# Substitutions in an antibody Fv against profilin-2

The target is profilin-2 from *Caenorhabditis elegans*.

Target sequence: MSGWDDYIKLLFGKSPAIKRAAIIGSDGSVWARSGDANAFRATEVELKRFAALFNDINSVPGTGADLEEIHYIVPRVEEKLIFGKKEQTGFFAAKTNQAIVIAMYEGDNAQSASVRAGVEYIAQYLASSGY

Starting Fv: VH: QVQLVQSGAEVKKPGSSVKVSCKASGYTFTDYYISWVRQAPGQGLEWIGGIDPKDGKTNYNAKFQGRVTITVDKSTTTAYMELSSLRSEDTAVYFCARGGPPLSLSSLDVWGQGTTVTVSS VL: DIQMTQSPSSLSASVGDRVTITCKASQSVFIHFAWYQQKPGKAPKFLIYAAILLHSGVPDRFSGSGSGTDFTLTISSLQPEDFATYFCQQGFKLLFTFGQGTKLEIK

Every structure and every effect on binding described here is predicted by computation, not measured.

## 1. L:p.Phe30Thr

The first candidate replaces L:Phe30 in CDR-L1 with a small, polar threonine. (H: and L: mark the antibody's heavy and light chains, unprefixed residues are the target's, and each chain is numbered sequentially.) The incumbent, or best design so far, is the starting Fv, whose placement on the target is too uncertain to assign contacts.

The substitution is computed to be neutral and is not kept. The candidate's placement is also uncertain.

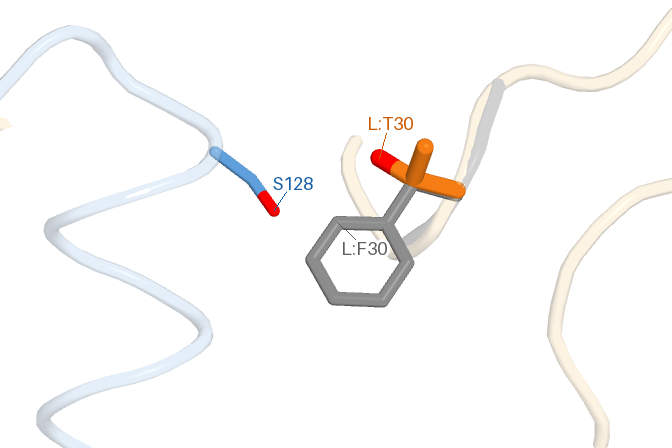
L:p.Phe30Thr near Ser128, with the old binder overlaid on the new pose, the old side chain in gray, the new one in orange and the target in blue. In every panel, a dashed line is a polar contact in that particular model; only those that persist from model to model count as bonds in the text.

## 2. L:p.Tyr49Lys

Framework residue L:Tyr49, whose partners are unknown, trades its aromatic ring for a flexible, positively charged lysine.

Predicted binding stays about the same, so the incumbent remains. No dependable arrangement emerges to show whether the charge finds a partner.

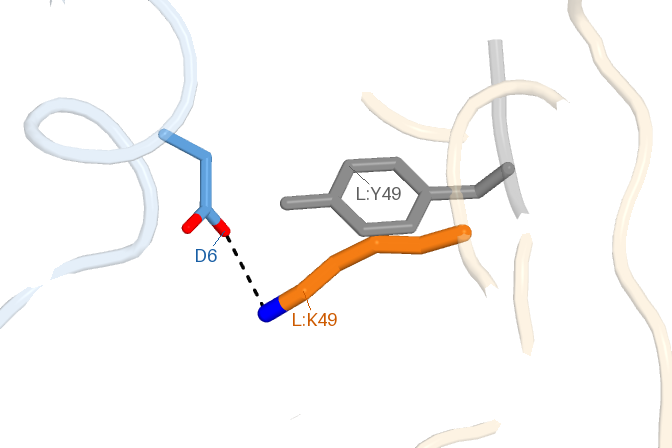
L:p.Tyr49Lys beside target Asp6.

## 3. H:p.Pro102Ile/L:p.Ile31Leu

This candidate combines isoleucine in place of H:Pro102 in CDR-H3 with leucine in place of L:Ile31 in CDR-L1. Neither original residue has assignable contacts.

The pair is expected to hurt and is set aside. The complex remains poorly defined, and this comparison cannot separate the two effects.

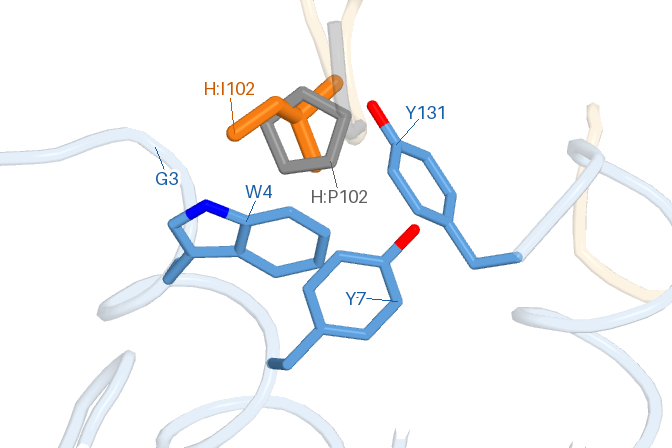
H:p.Pro102Ile with target Gly3, Trp4, Tyr7 and Tyr131.

## 4. H:p.Pro102Ile

Here the CDR-H3 proline, with no established partners, becomes isoleucine on its own.

The change is computed to be unfavorable, which suggests it accounts for the preceding pair's loss. There are no reliable contacts to consult, but proline restricts the backbone, and loosening a poorly anchored loop may be costly.

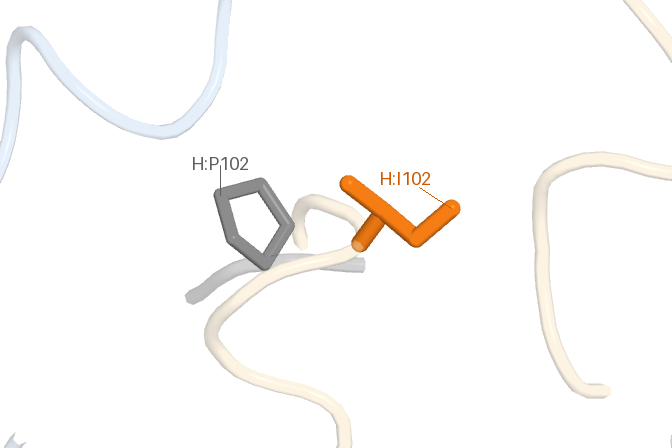
H:p.Pro102Ile, with the old binder overlaid on the new pose and no target residue close enough to draw.

## 5. L:p.Ile31Leu

Leucine replaces L:Ile31, whose contacts are undetermined. This preserves size and hydrophobicity while moving the side chain's branch one carbon outward.

It is expected neither to help nor to hurt, and the incumbent stays. Reshaping this CDR-L1 residue alone does not settle the Fv on the target.

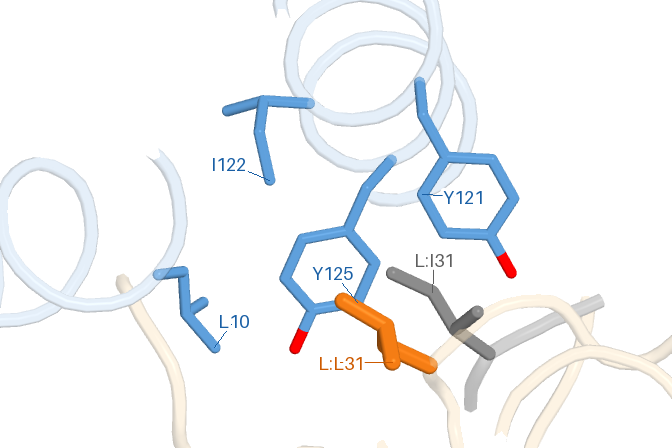
L:p.Ile31Leu among target Leu10, Tyr121, Ile122 and Tyr125.

## 6. L:p.Leu53Gln

In CDR-L2, L:Leu53, also without known partners, gives way to the polar amide of glutamine.

This substitution is expected to hurt and is dropped. Losing hydrophobic surface is a plausible cause, although the modelled complex is too uncertain to confirm it.

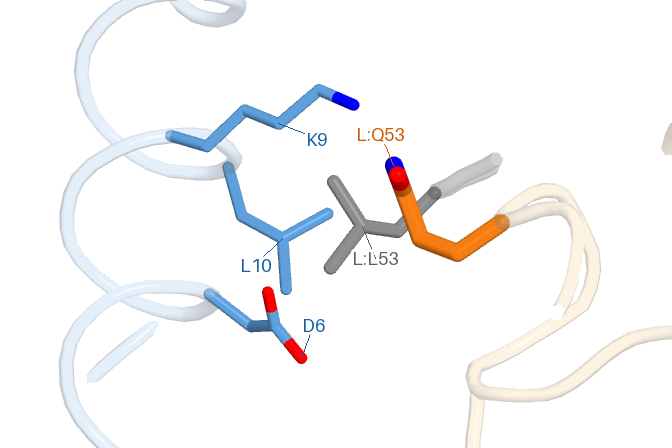
L:p.Leu53Gln near target Asp6, Lys9 and Leu10.

## 7. L:p.Phe30His

Histidine puts a smaller, more polar ring in place of L:Phe30, whose contacts are unresolved.

The computed effect is unfavorable, leaving the incumbent in place. No trustworthy pose explains why, and since threonine is neutral here, polarity alone is an unlikely answer.

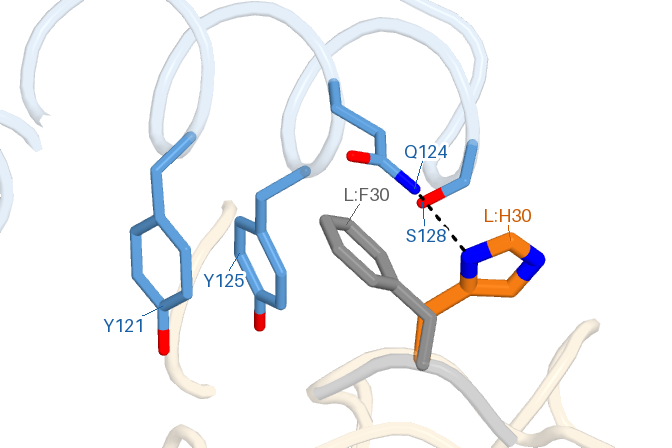
L:p.Phe30His with target Tyr121, Gln124, Tyr125 and Ser128.

## 8. H:p.Leu103Ala

This candidate trims H:Leu103 in CDR-H3 to alanine's single methyl group. What the leucine touches is unknown.

The change is computed to be about neutral and is not carried forward. With the Fv still lacking a clear position, the result says little about the space around this residue.

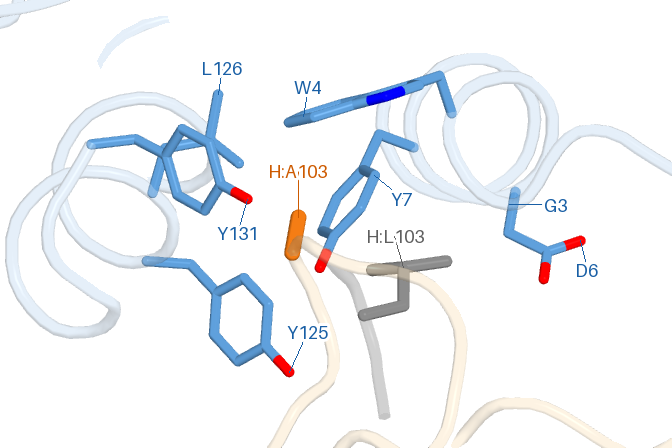
H:p.Leu103Ala amid target residues including Trp4, Asp6, Tyr7 and Tyr125.

## 9. H:p.Pro102Leu

Leucine takes the place of H:Pro102, which has no defined contacts.

Like isoleucine, it is expected to hurt, so proline stays. The pose is again unreliable, but both results fit the idea that the starting Fv benefits from a constrained CDR-H3.

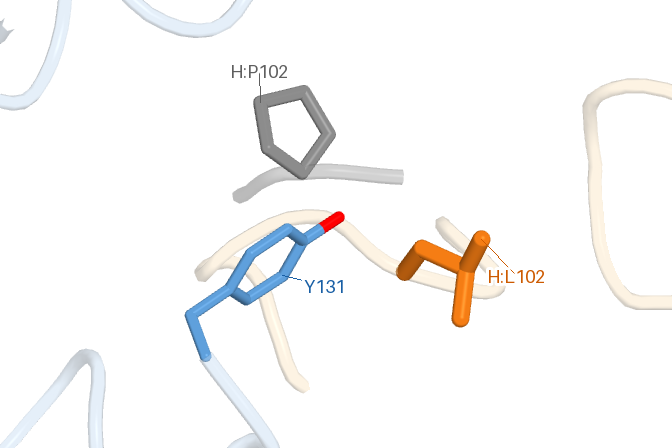
H:p.Pro102Leu near target Tyr131, with the old binder overlaid on the new pose.

## 10. L:p.Ile31Phe/L:p.Ala50Tyr

Aromatic rings replace L:Ile31 in CDR-L1 and L:Ala50 in CDR-L2, neither of which has known partners.

Together they are computed to be unfavorable, and neither is kept. The added bulk may be hard to accommodate, but no dependable contacts point to either ring.

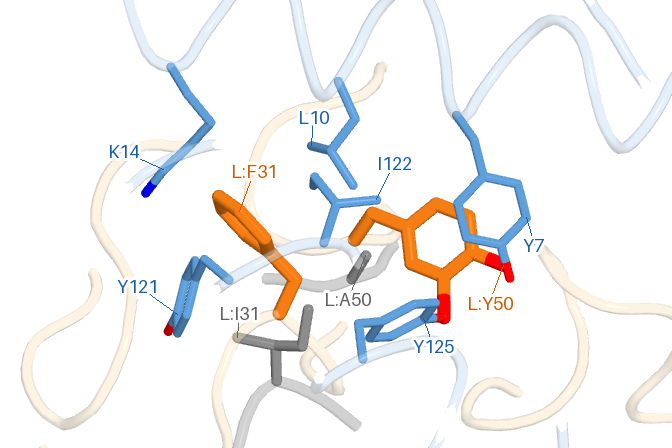
L:p.Ile31Phe/L:p.Ala50Tyr with target residues including Tyr7, Leu10, Tyr121 and Tyr125.

## 11. L:p.Phe30Leu/L:p.Ile31Leu

The CDR-L1 neighbors L:Phe30 and L:Ile31, whose contacts are undetermined, both become leucine.

The pair is expected to help greatly, and this candidate becomes the incumbent.

The Fv now has a well-defined pose. L:Leu30 lies against Tyr121, Gln124 and Tyr125, and its backbone forms a hydrogen bond with Tyr121. L:Leu31 touches Leu10, Tyr121 and Tyr125, bridging helices from opposite ends of the target's sequence. Leucine's shape probably suits this largely nonpolar surface. Because L:p.Ile31Leu alone is neutral, the gain appears to need L:p.Phe30Leu, but whether that substitution suffices is untested.

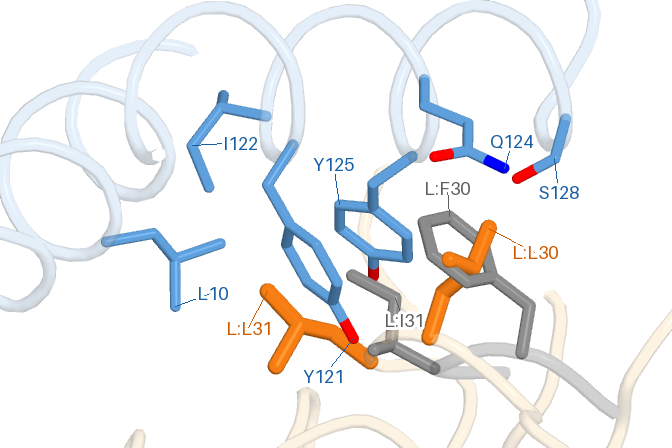
L:p.Phe30Leu/L:p.Ile31Leu with target residues including Leu10, Tyr121, Gln124 and Tyr125.

## 12. L:p.Leu95Ile

Isoleucine replaces L:Leu95, a CDR-L3 residue that makes no consistent contact with the target.

The computed effect is probably unfavorable, so the incumbent stands.

Isoleucine finds no lasting partner either. Elsewhere, H:Leu103 gains a backbone hydrogen bond to Tyr7 and L:Phe92 meets Ser128, while L:Ala50 loses Leu10 and L:Leu53 loses Lys9. Any cost is likely indirect, perhaps through a change in how the loops sit.

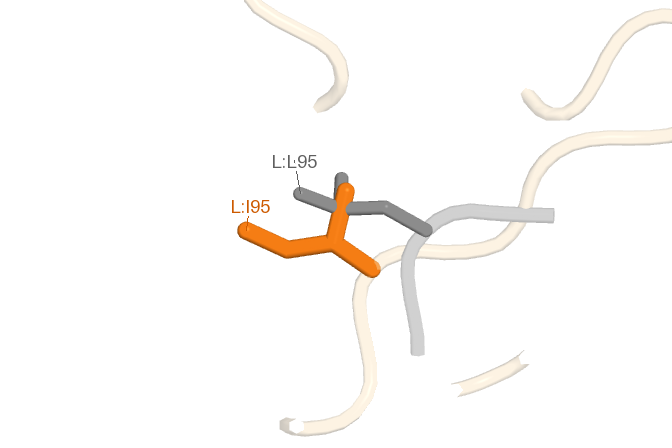
L:p.Leu95Ile, with no target residue near enough to draw.

## 13. L:p.Ala50Tyr

In the incumbent, L:Ala50 of CDR-L2 rests against Leu10. This candidate enlarges it to tyrosine.

The substitution is expected to hurt severely and is rejected.

The complex loses its defined pose. Alanine probably lets the loop approach the target's N-terminal helix more closely than a ring allows, a reading that also fits candidate 10.

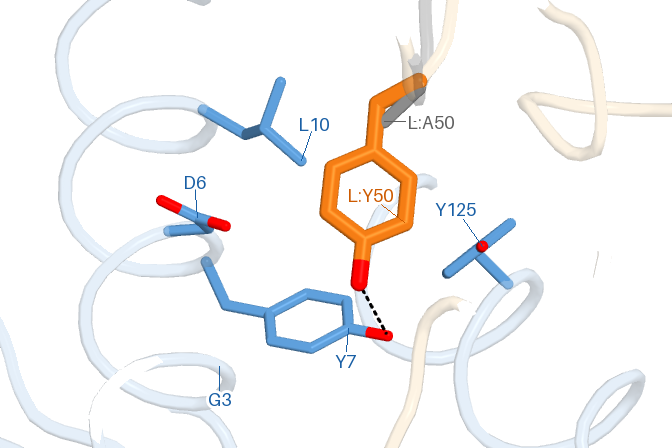
L:p.Ala50Tyr with target Gly3, Asp6, Tyr7, Leu10 and Tyr125.

## 14. H:p.Leu103Asn

H:Leu103 in CDR-H3 touches Gly3 and Tyr7. Asparagine offers a similarly branched but polar side chain.

This is computed to be unfavorable, and leucine is retained.

The Fv shifts, with H:Asn103 contacting Trp4 and Tyr131 and making a backbone hydrogen bond to Tyr7. H:Tyr32 and H:Ser104 gain hydrogen bonds to Ser2, and H:Leu105 reaches Asp6. However, L:Leu30 loses its hydrogen bond to Tyr121 and its packing with Tyr121 and Gln124. The heavy chain's gains apparently fail to offset the light chain's losses.

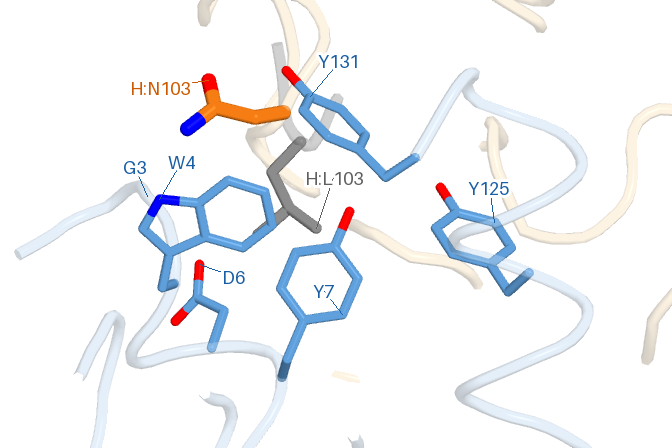
H:p.Leu103Asn among target residues including Gly3, Trp4, Tyr7 and Tyr131.

## 15. H:p.Leu103Ala

The same leucine, lying against Gly3 and Tyr7, is shortened to alanine.

The change is computed to be strongly favorable, and alanine joins the two CDR-L1 leucines in a new incumbent.

H:Ala103 sits against Asp6 and Tyr7, its backbone hydrogen-bonds to Tyr125, and neighboring H:Pro102 now touches Trp4. A smaller side chain likely lets the loop settle closer. The same substitution is neutral in candidate 8, suggesting that it pays only once CDR-L1 holds the Fv in place.

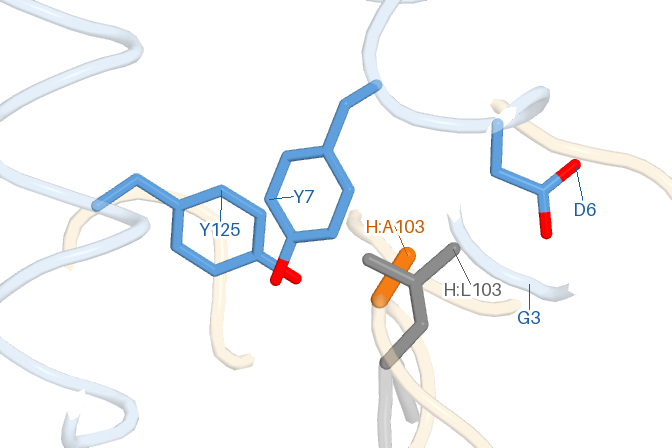
H:p.Leu103Ala with target Gly3, Asp6, Tyr7 and Tyr125.

## 16. H:p.Ala103Ile/L:p.Leu30Phe

Isoleucine replaces H:Ala103, which touches Asp6 and Tyr7 and hydrogen-bonds to Tyr125. Phenylalanine replaces L:Leu30, which contacts Tyr121, Gln124 and Tyr125.

The combination is expected to hurt greatly, and the incumbent is unchanged.

H:Ile103 contacts Gly3, Trp4, Tyr7 and Tyr131, with backbone hydrogen bonds to Tyr7 and Tyr131 instead of Tyr125. L:Phe30 keeps the leucine's packing partners and adds Ser128, but lacks its hydrogen bond to Tyr121. H:Pro101 gains Ser2 and Gly3, while H:Pro102 trades Trp4 for a backbone hydrogen bond to Tyr131, L:Leu53 loses Lys9 and L:Ser67 loses Tyr121. Extra bulk may push the loops out of register, though neither substitution can be blamed individually.

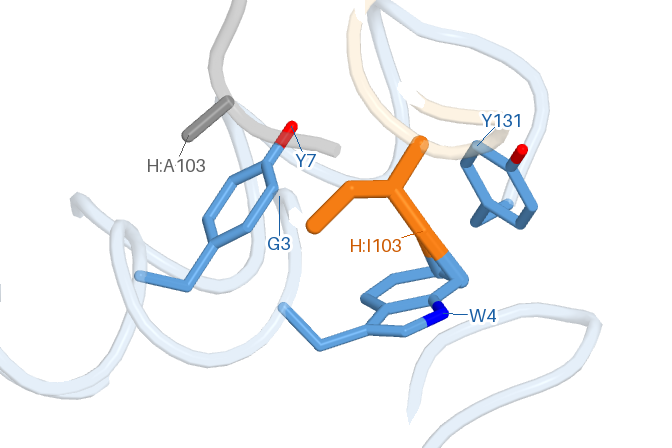
H:p.Ala103Ile near target Gly3, Trp4, Tyr7 and Tyr131, with the old binder overlaid on the new pose.

## 17. H:p.Pro102Ile

H:Pro102 in CDR-H3, which rests on Trp4 in the incumbent, becomes isoleucine.

The substitution is expected to help, and this candidate takes over as incumbent.

H:Ile102 keeps Trp4 and adds Gly3 and Tyr7, covering more of the N-terminal helix. The contrast with candidate 4 suggests that added hydrophobic surface outweighs proline's rigidity only when the loop is already positioned to use it.

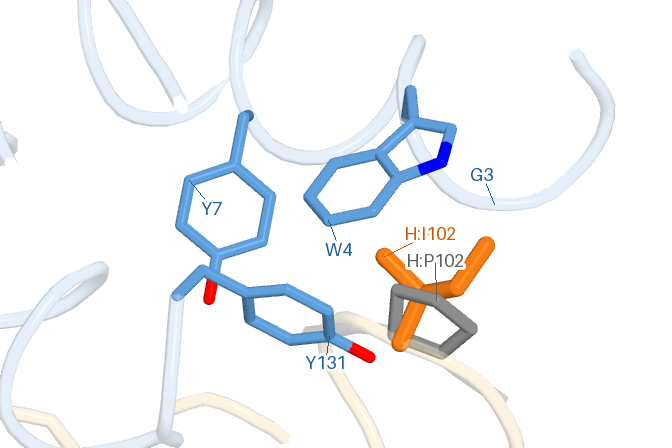
H:p.Pro102Ile beside target Gly3, Trp4, Tyr7 and Tyr131.

## 18. H:p.Ile102Gly

Glycine replaces H:Ile102, which contacts Gly3, Trp4 and Tyr7.

The computed effect is unfavorable, so isoleucine stays.

H:Gly102 only grazes Tyr7. Lost hydrophobic packing is the likely cause, and glycine's flexibility may add to the cost.

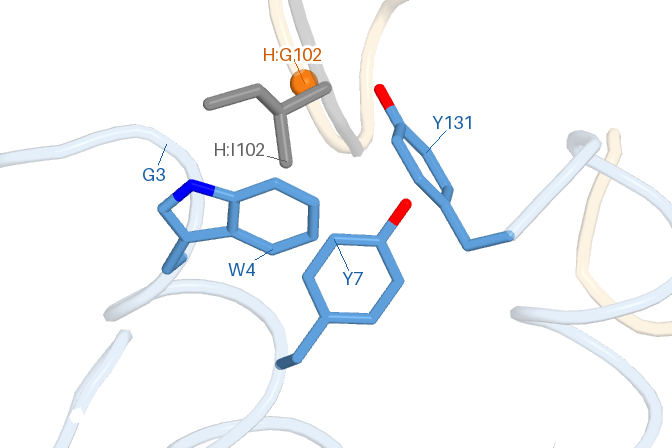
H:p.Ile102Gly with target Gly3, Trp4, Tyr7 and Tyr131.

## The resulting design

Candidate 17 is the best overall. It carries H:p.Pro102Ile/H:p.Leu103Ala/L:p.Phe30Leu/L:p.Ile31Leu and is predicted to bind far better than the starting Fv, with a confidently modelled interface.

Final Fv: VH: QVQLVQSGAEVKKPGSSVKVSCKASGYTFTDYYISWVRQAPGQGLEWIGGIDPKDGKTNYNAKFQGRVTITVDKSTTTAYMELSSLRSEDTAVYFCARGGPIASLSSLDVWGQGTTVTVSS VL: DIQMTQSPSSLSASVGDRVTITCKASQSVLLHFAWYQQKPGKAPKFLIYAAILLHSGVPDRFSGSGSGTDFTLTISSLQPEDFATYFCQQGFKLLFTFGQGTKLEIK

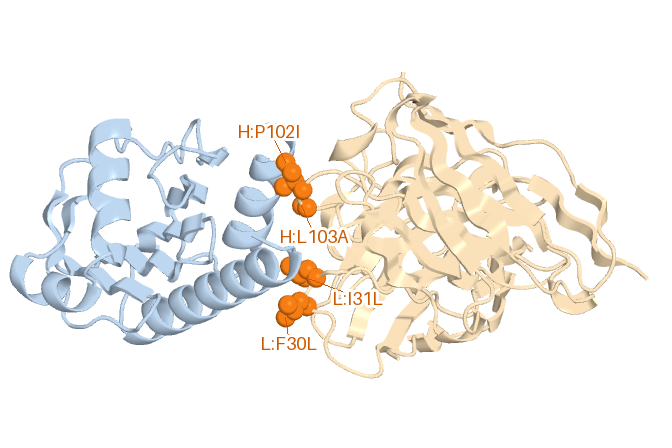
The whole final complex, with the target in pale blue, the binder in pale orange and side chains that differ from the start as orange spheres.

## What this target wants from a binder

The predictions favor compact, nonpolar side chains spanning the target's terminal helices, around Gly3 to Leu10 and Tyr121 to Ser129.

In CDR-L1, they favor L:Leu30 and L:Leu31 together, covering Tyr121 and Tyr125 and reaching Gln124 and Leu10. With that pair present, CDR-H3 does best with small H:Ala103, whose backbone bonds to Tyr125, and then with hydrophobic H:Ile102 against Gly3, Trp4 and Tyr7. Neither heavy-chain substitution is expected to help alone in the starting Fv.

In CDR-L2, the predictions favor keeping L:Ala50 small against Leu10, which L:Ile52 also touches, and L:Leu53 hydrophobic along Asp6, Lys9 and Leu10. Modelled hydrogen bonds link L:His32 to Ser128, L:Tyr49 to Asp6 and the L:Gly68 backbone to Tyr121, although their individual worth in this interface is untested.

The predictions argue against tyrosine in place of L:Ala50, glutamine for L:Leu53, glycine for H:Ile102, and leucine or asparagine for H:Ala103. More broadly, they disfavor gaining contacts near the target's N terminus at the expense of the light chain's fit across the helices.